The target was a DNA-binding transcriptional regulator of the HxlR family from Streptomycetaceae.

Target sequence: MNGSGSRIEIGALPGRPCSAAAALQVVGEKWTLLAVREIFFGNHRFEAIARNTGAPRDRLAARLRSLEHAGLVERRPYSERPPRHEYHLTEAGRDLAPVIRALLDWGDRWVHEEPPVVMVHEPAATTDAESRGKGDGSHGHDLDTAWICRTCGEEVVRGSLTVDVRSPGWDRTGPASAPAAP

Starting minibinder sequence: SEFLKPMTRQELKEFMYSLMAQAPEIGKVNAEQGGHIPPDVLQILNELMDLYMDALDLWHAKQ

Predicted structure:
Amino acid sequence: MNGSGSRIEIGALPGRPCSAAAALQVVGEKWTLLAVREIFFGNHRFEAIARNTGAPRDRLAARLRSLEHAGLVERRPYSERPPRHEYHLTEAGRDLAPVIRALLDWGDRWVHEEPPVVMVHEPAATTDAESRGKGDGSHGHDLDTAWICRTCGEEVVRGSLTVDVRSPGWDRTGPASAPAAP
Amino acid sequence: SEFLKPMTRQELKEFMYSLMAQAPEIGKVNAEQGGHIPPDVLQILNELMDLYMDALDLWHAKQ
Repeated sequence: MNGSGSRIEIGALPGRPCSAAAALQVVGEKWTLLAVREIFFGNHRFEAIARNTGAPRDRLAARLRSLEHAGLVERRPYSERPPRHEYHLTEAGRDLAPVIRALLDWGDRWVHEEPPVVMVHEPAATTDAESRGKGDGSHGHDLDTAWICRTCGEEVVRGSLTVDVRSPGWDRTGPASAPAAP
Repeated sequence: SEFLKPMTRQELKEFMYSLMAQAPEIGKVNAEQGGHIPPDVLQILNELMDLYMDALDLWHAKQ
């Protein structure tokens, strides 16, 4: 992978070598992605995150510490007497926003009749003053997203994907060879 | 917080437990007022949990 920044360390993967499995080792514990969601929403203090996730405080504390050690969240102290902290997403943490969006989309379709939470897209303000001719501040719209393939520019539609398993010893159906025998 | 640093790992654990016991009691008083936490109570809760996070870091570091 030709990315910037350090890779996150994870434990051994017990099943198929898979980036989704690796990601879930980092963010797959209960409350973790909901804590990230709250910070993405602008809730930077412990009790706001706890209240809005419903997480027990001891669980949330462990989750925030793990997110910080994984490099997804940074703790910003702004007082030492008494200690006061804010929790902010790093670049890697902000890259979880599409994951949060996918969960919302799935929940809106399969769980809720009406979306309880809607992300509003605020486009770049290059024409903002002219687009607000009817009144002040009302220029956002409900976010509507699609998967776009960067290689060809086309929207990724249902049925247009196949899987290429590149991990040694595996194919689509599972391990390609039996475990070594004495 | 400097006063945490000389605590043993067991003392930190007991301190963390005491903070975790206090937070729900502070919030319980607030829940009887329709579920909104006044800003001054919310500040106290945040300060307790921020101290908890400092203690948690030290507890891990003293392994």

All structures and outcomes described here were predicted computationally, and none was tested by experiment.

The first round made the edit M53->I in the binder's second helix, where methionine lay against target F46, A61, R65 and R75. The variant was far inferior to the starting design by the score. It could not be placed reliably on the target, possibly because the shorter, beta-branched isoleucine could not fill the space reached by a flexible methionine.

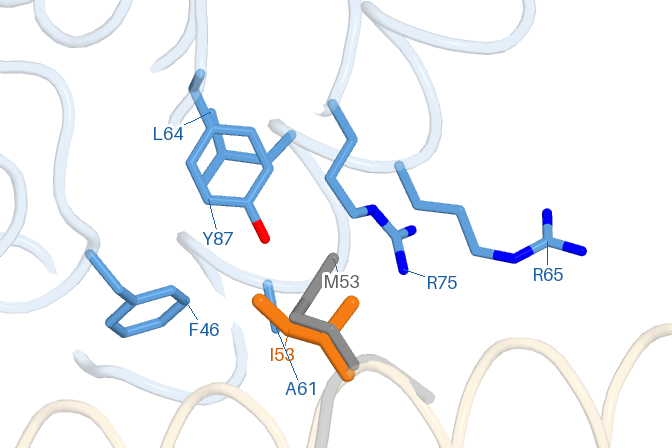
M53->I is overlaid on the earlier pose near target F46, A61, R65 and R75, with the old side chain gray, the new one orange and target residues blue. Here and below, any dashes link polar atoms that lie close in one sampled model; the text counts only contacts that most of the models share.

D54->G removed the neighboring binder side chain, which formed a salt bridge with target R75 and a hydrogen bond with H85. This was predicted to destabilize the complex greatly, and no dependable binding mode emerged. Glycine could supply neither side-chain interaction, and its flexibility may also have weakened the helix.

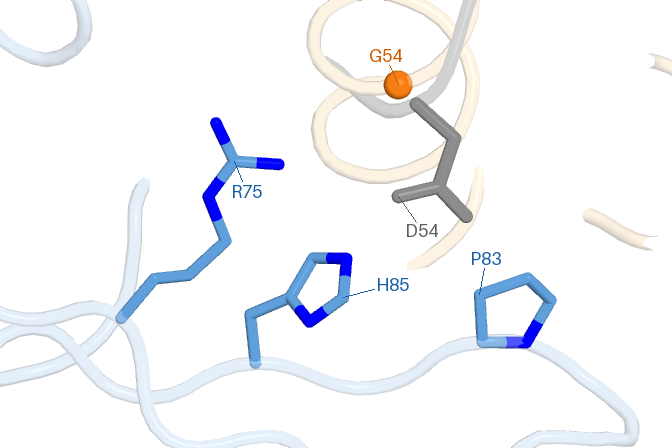
D54->G is overlaid on the earlier pose beside target R75, P83 and H85.

In the first helix, M20->L replaced a methionine resting on target R57 and D58. The result was superior by the score and became the best design so far. Leucine touched the same two residues, so the contacts did not explain the gain; its lower flexibility may have reduced the cost of packing.

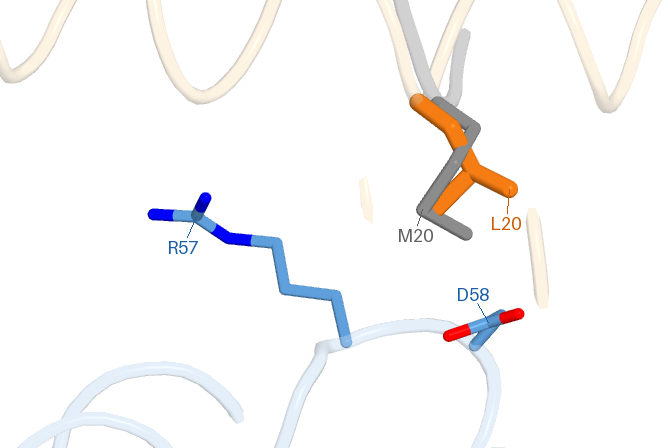
M20->L is shown with target R57 and D58.

Round four combined L42->K/M49->W in the second helix. Leucine had contacted target E47, and methionine target F46 and R57. A large destabilization was predicted, with no reliable placement of the binder. Although lysine could in principle pair with the target glutamate, tryptophan may have been too bulky for its site; neither edit was tested alone.

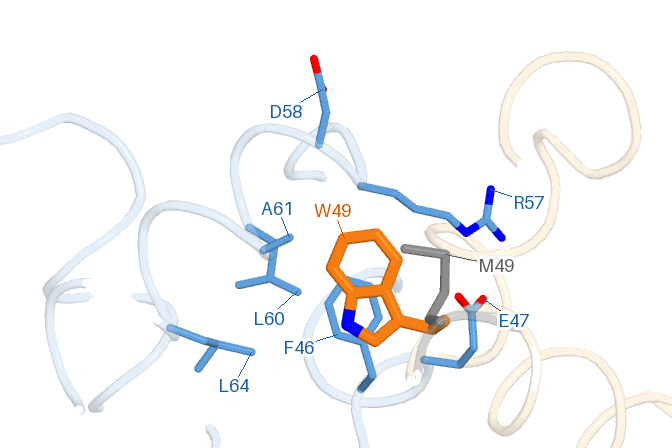
M49->W is overlaid on the earlier pose among target residues including F46, E47 and R57.

M53->S/D57->Q changed both the methionine lying against target F46, A61, R65 and R75 and the aspartate bridging to target R65 and R75. By the score, the pair was far inferior to the best design so far, and its bound arrangement was uncertain. Serine offered little nonpolar surface and glutamine no charge, and either loss could have mattered.

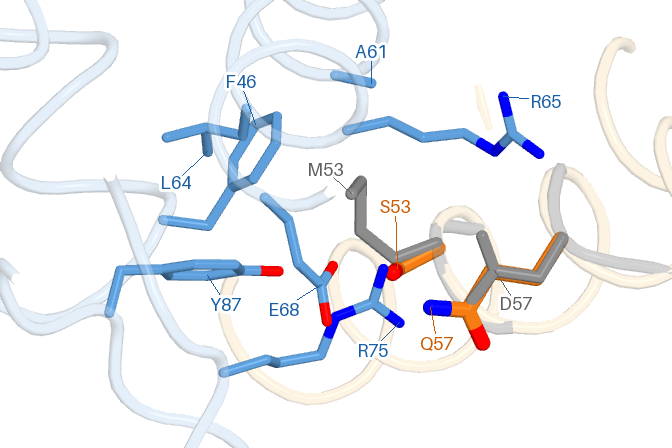
M53->S/D57->Q is overlaid on the earlier pose near target F46, A61, R65 and R75.

Near the end of the second helix, H60->L replaced a histidine that leaned on target R65. The edit was predicted to destabilize the complex and was not kept. Leucine still touched that arginine, leaving the cause unclear, though a flat, polar ring may have suited the guanidinium group better.

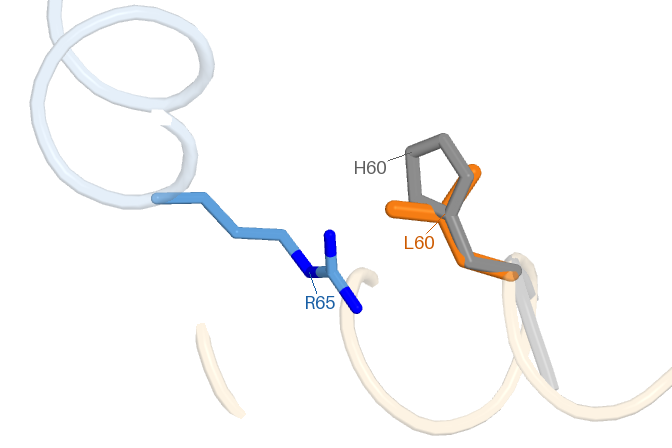
H60->L is shown beside target R65.

The seventh round introduced L20->D/A23->W in the first helix, where leucine touched target R57 and D58 and alanine touched R57. This variant proved far inferior by the score and had no well-defined position on the target. Aspartate may have been repelled by target D58, or tryptophan may have crowded a space that fitted alanine.

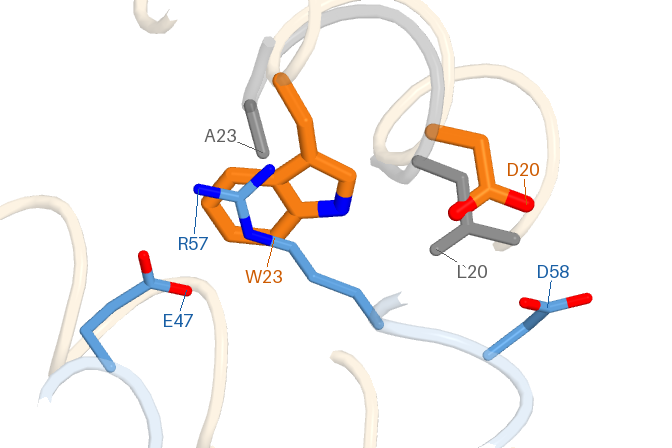
L20->D/A23->W is overlaid on the earlier pose with target E47, R57 and D58.

P24->E/D57->V altered a first-helix proline that only grazed target R57, together with the aspartate paired with target R65 and R75. The prediction was a strongly destabilized complex of uncertain geometry. Removing the charge behind two salt bridges was a plausible cause, although a contribution from the new glutamate could not be excluded.

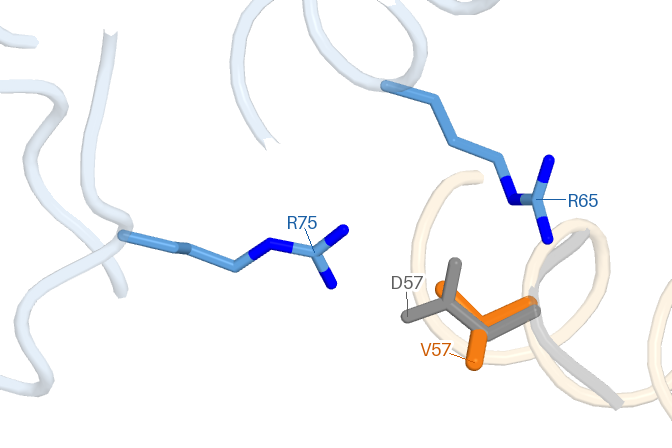
D57->V is overlaid on the earlier pose beside target R65 and R75.

Q43->Y exchanged a second-helix glutamine that at this stage made only marginal contact with target R84. Tyrosine was far inferior by the score, and the binder could not be positioned with confidence. So slight an original contact did not account for a loss of this size.

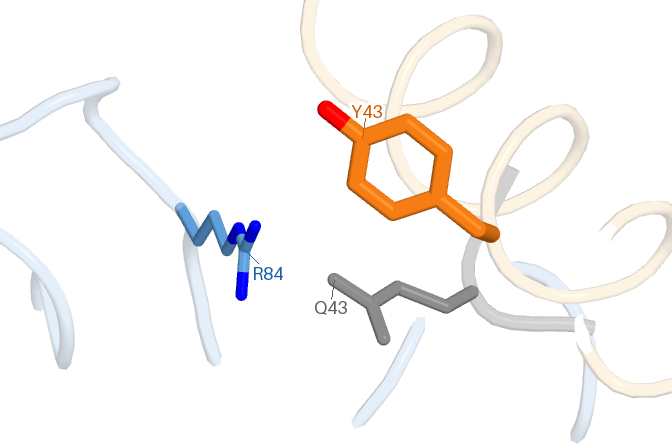
Q43->Y is overlaid on the earlier pose next to target R84.

In round ten, N46->E replaced a second-helix asparagine that sat against target R45 and E47 and hydrogen-bonded to the backbone of target F46 and E47. The edit was predicted to destabilize the complex severely, leaving no trustworthy bound structure. Backbone hydrogen bonds demand precise spacing, which the longer glutamate probably could not match.

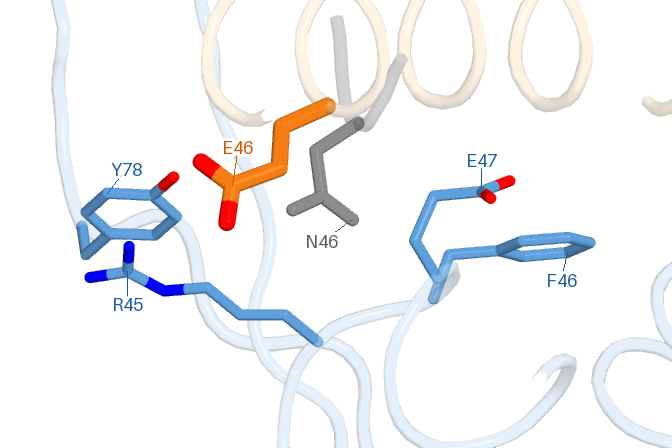
N46->E is overlaid on the earlier pose with target R45, F46, E47 and Y78.

M49->Q/L56->E put polar side chains at two second-helix positions. Methionine had met target F46 and R57, and leucine target A61 and R65. The variant was inferior by a wide margin in the score, and its placement was unresolved. Reduced nonpolar packing at either site, or both, was a likely reason.

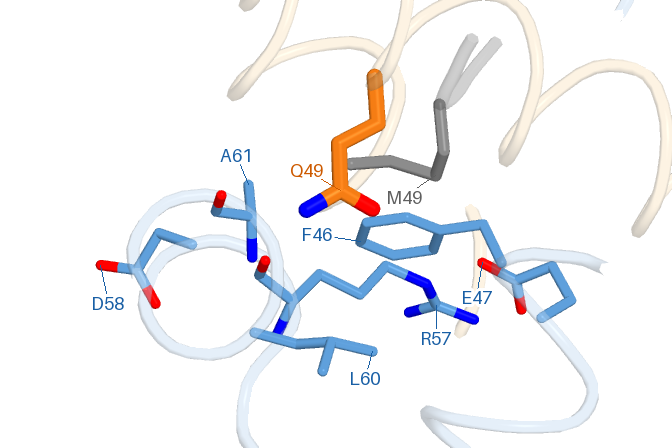
M49->Q is overlaid on the earlier pose near target F46, R57 and A61.

G27->D added a side chain at a first-helix position with no persistent target contact. It was predicted to stabilize the complex and was carried forward with M20->L. The aspartate made no steady contact either, but binder P24 gained a backbone hydrogen bond to target R57, and binder I26 settled against target A50 and R51. The benefit may have been indirect, through a steadier helix or longer-range attraction to target arginines.

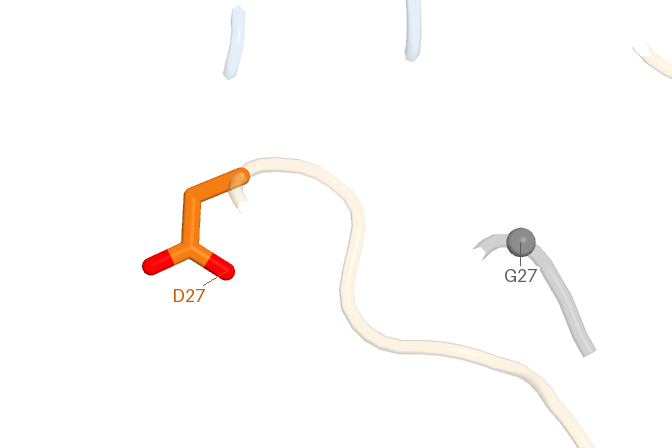
G27->D is shown with the old binder overlaid on the new pose and no target residue close enough to draw.

Next came P24->A/E47->D. The proline made the backbone hydrogen bond to target R57, while binder E47, in the second helix, touched target P82 and formed a salt bridge with R84. Superior by the score, this variant became the best design so far. Binder D47 kept the salt bridge, A24 only brushed target R57, and binder I26 lost its contacts with target A50, R51 and G54. Binder D27, however, now formed a salt bridge with target R57. A shift of the first helix may have favored this pairing, but neither edit could be credited individually.

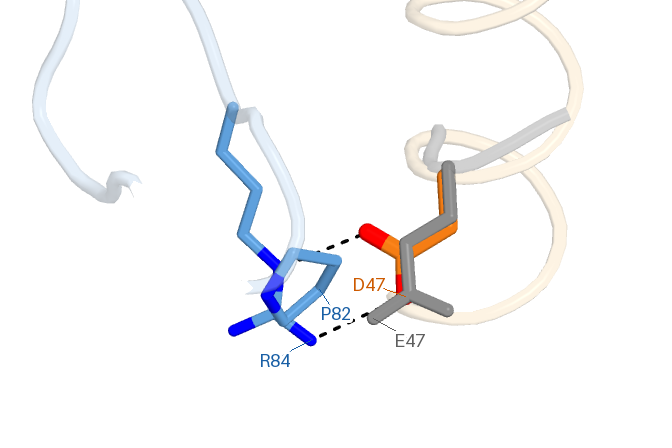
E47->D is shown with target P82 and R84.

L42->N/M49->L again changed the leucine on target E47 and the methionine on target F46 and R57. Together the edits were predicted to destabilize the complex greatly. Binder N42 hydrogen-bonded to target R51 and binder L49 retained both of methionine's partners, while binder D50 stopped packing against target H85. Lost nonpolar surface at position 42 or a poorer fit of branched leucine at 49 may have outweighed the new bond.

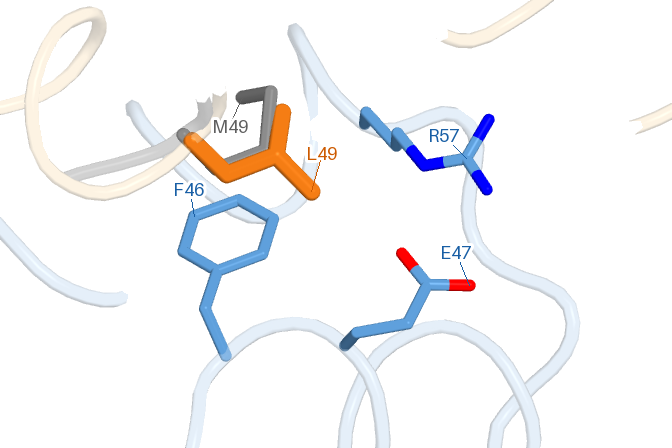
M49->L is shown among target F46, E47 and R57.

Round fifteen tested Q43->F, with the glutamine now resting against target R84. The score was essentially unchanged, and the edit was not adopted. Phenylalanine kept that contact, and binder L20 regained contact with target D58. Target R75 gave up binder M53 and D57 for a salt bridge and a backbone hydrogen bond with binder D50, changes that may have offset each other. The contacts did not explain the contrast with tyrosine, which had been tried on an earlier design.

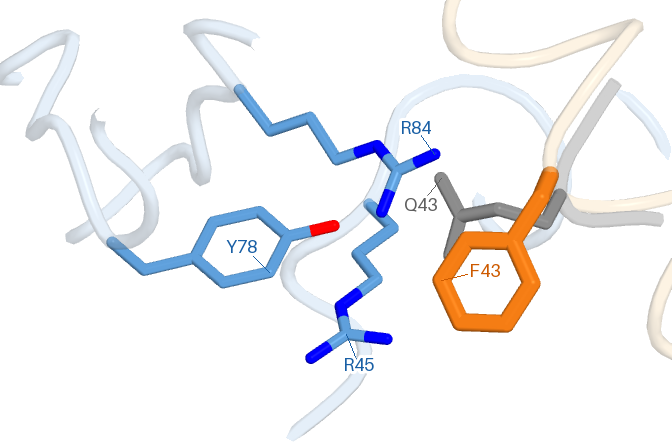
Q43->F is shown with target R45, Y78 and R84.

D50->E lengthened a second-helix aspartate that lay against target R84 and H85 and hydrogen-bonded to the H85 backbone. Predicted stability stayed about the same, so aspartate was retained. Glutamate preserved the R84 contact and backbone bond and traded packing on H85 for another hydrogen bond, while binder L20 picked up target D58. The site apparently accommodated either acid.

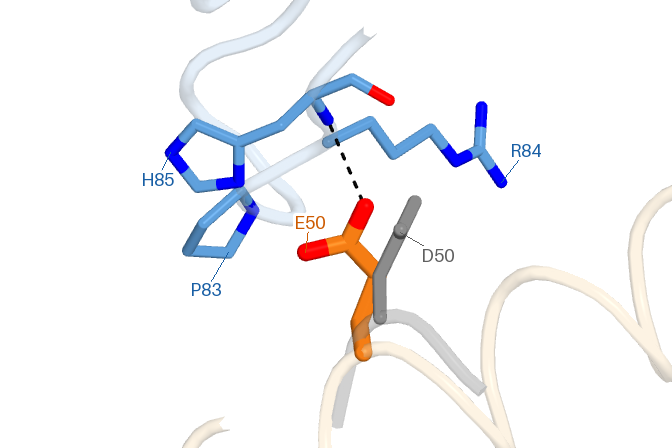
D50->E is shown beside target P83, R84 and H85.

N46->D/D47->E changed the asparagine bonded to the backbone of target F46 and E47 and the aspartate paired with target R84. The variant was comparable by the score to the best design so far and did not replace it. Binder D46 kept both backbone bonds, and binder E47 kept the salt bridge while packing against target P82 and R84. The changes around target R75 and D58 seen in round fifteen recurred. Set beside N46->E, this suggested that length mattered more than charge at binder position 46, although the designs also differed elsewhere.

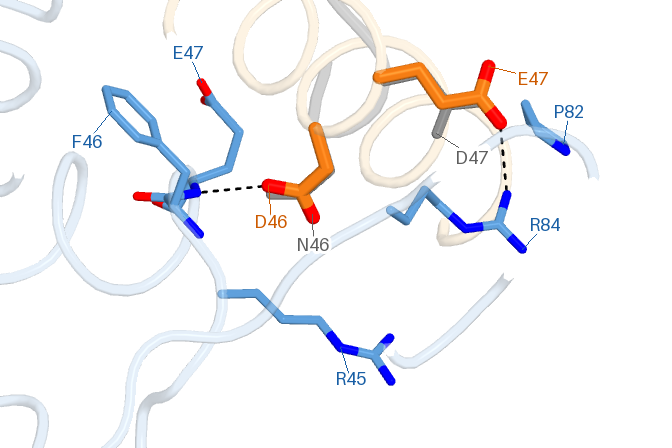
N46->D/D47->E is shown with target R45, F46, E47, P82 and R84.

L56->F enlarged the leucine that lay on target A61 and R65. It was predicted neither to stabilize nor to destabilize the complex appreciably, and leucine stayed. Phenylalanine held both contacts and also reached target A62, suggesting room for a larger nonpolar group but little benefit from it.

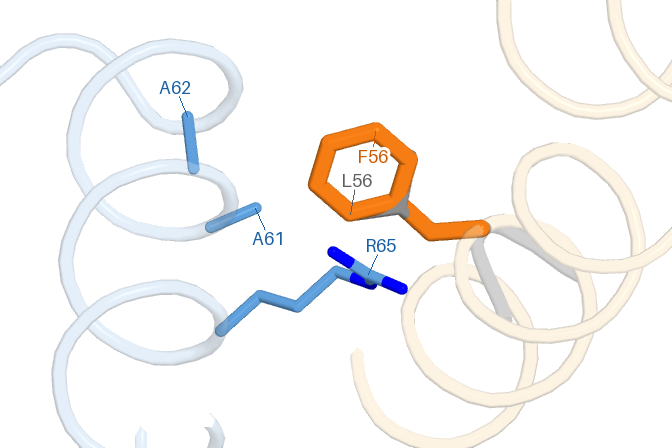
L56->F is shown against target A61, A62 and R65.

The best design overall was that of round thirteen, which carried M20->L/P24->A/G27->D/E47->D and was far superior to the start by the score, with a confidently predicted interface.

Final sequence: SEFLKPMTRQELKEFMYSLLAQAAEIDKVNAEQGGHIPPDVLQILNDLMDLYMDALDLWHAKQ

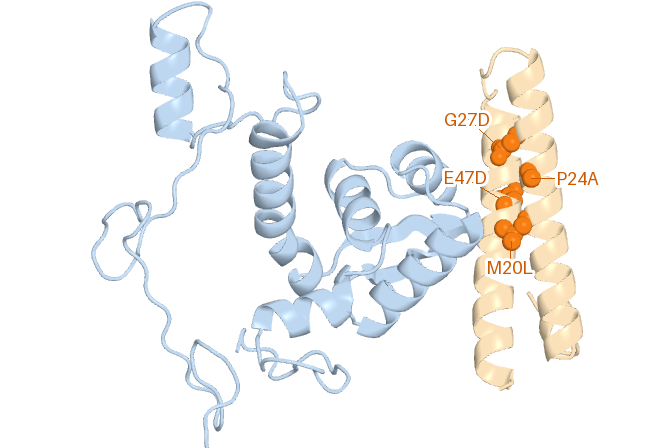
The whole final complex is shown with the target pale blue, the binder pale orange and the side chains that differ from the start as orange spheres.

Overall, the predictions favored a binder with a nonpolar center flanked by acids facing the target's arginines. The second helix carried most of the interface, with M49, Y52, M53 and L56 covering target F46, A61 and nearby arginine side chains. Methionine was preferred at binder positions 49 and 53, although only 53 was edited alone, and leucine or phenylalanine served at 56. Among the acids, binder D47 paired with target R84, binder D54 with target R75, and binder D57 with target R65 and R75. Hydrogen bonds to the target backbone came from a short asparagine or aspartate at binder position 46 and either acid at 50. On the first helix, the favored combination around target R57 was leucine at 20, alanines at 23 and 24, and aspartate at 27.

The predictions disfavored isoleucine at binder position 53, glycine at 54, glutamate at 46, tyrosine at 43 and, less strongly, leucine at 60. On the weaker evidence of paired edits, they also argued against tryptophan at 23 or 49, removing the charge at 57, and placing polar or charged side chains at the packing positions 20, 42, 49, 53 and 56.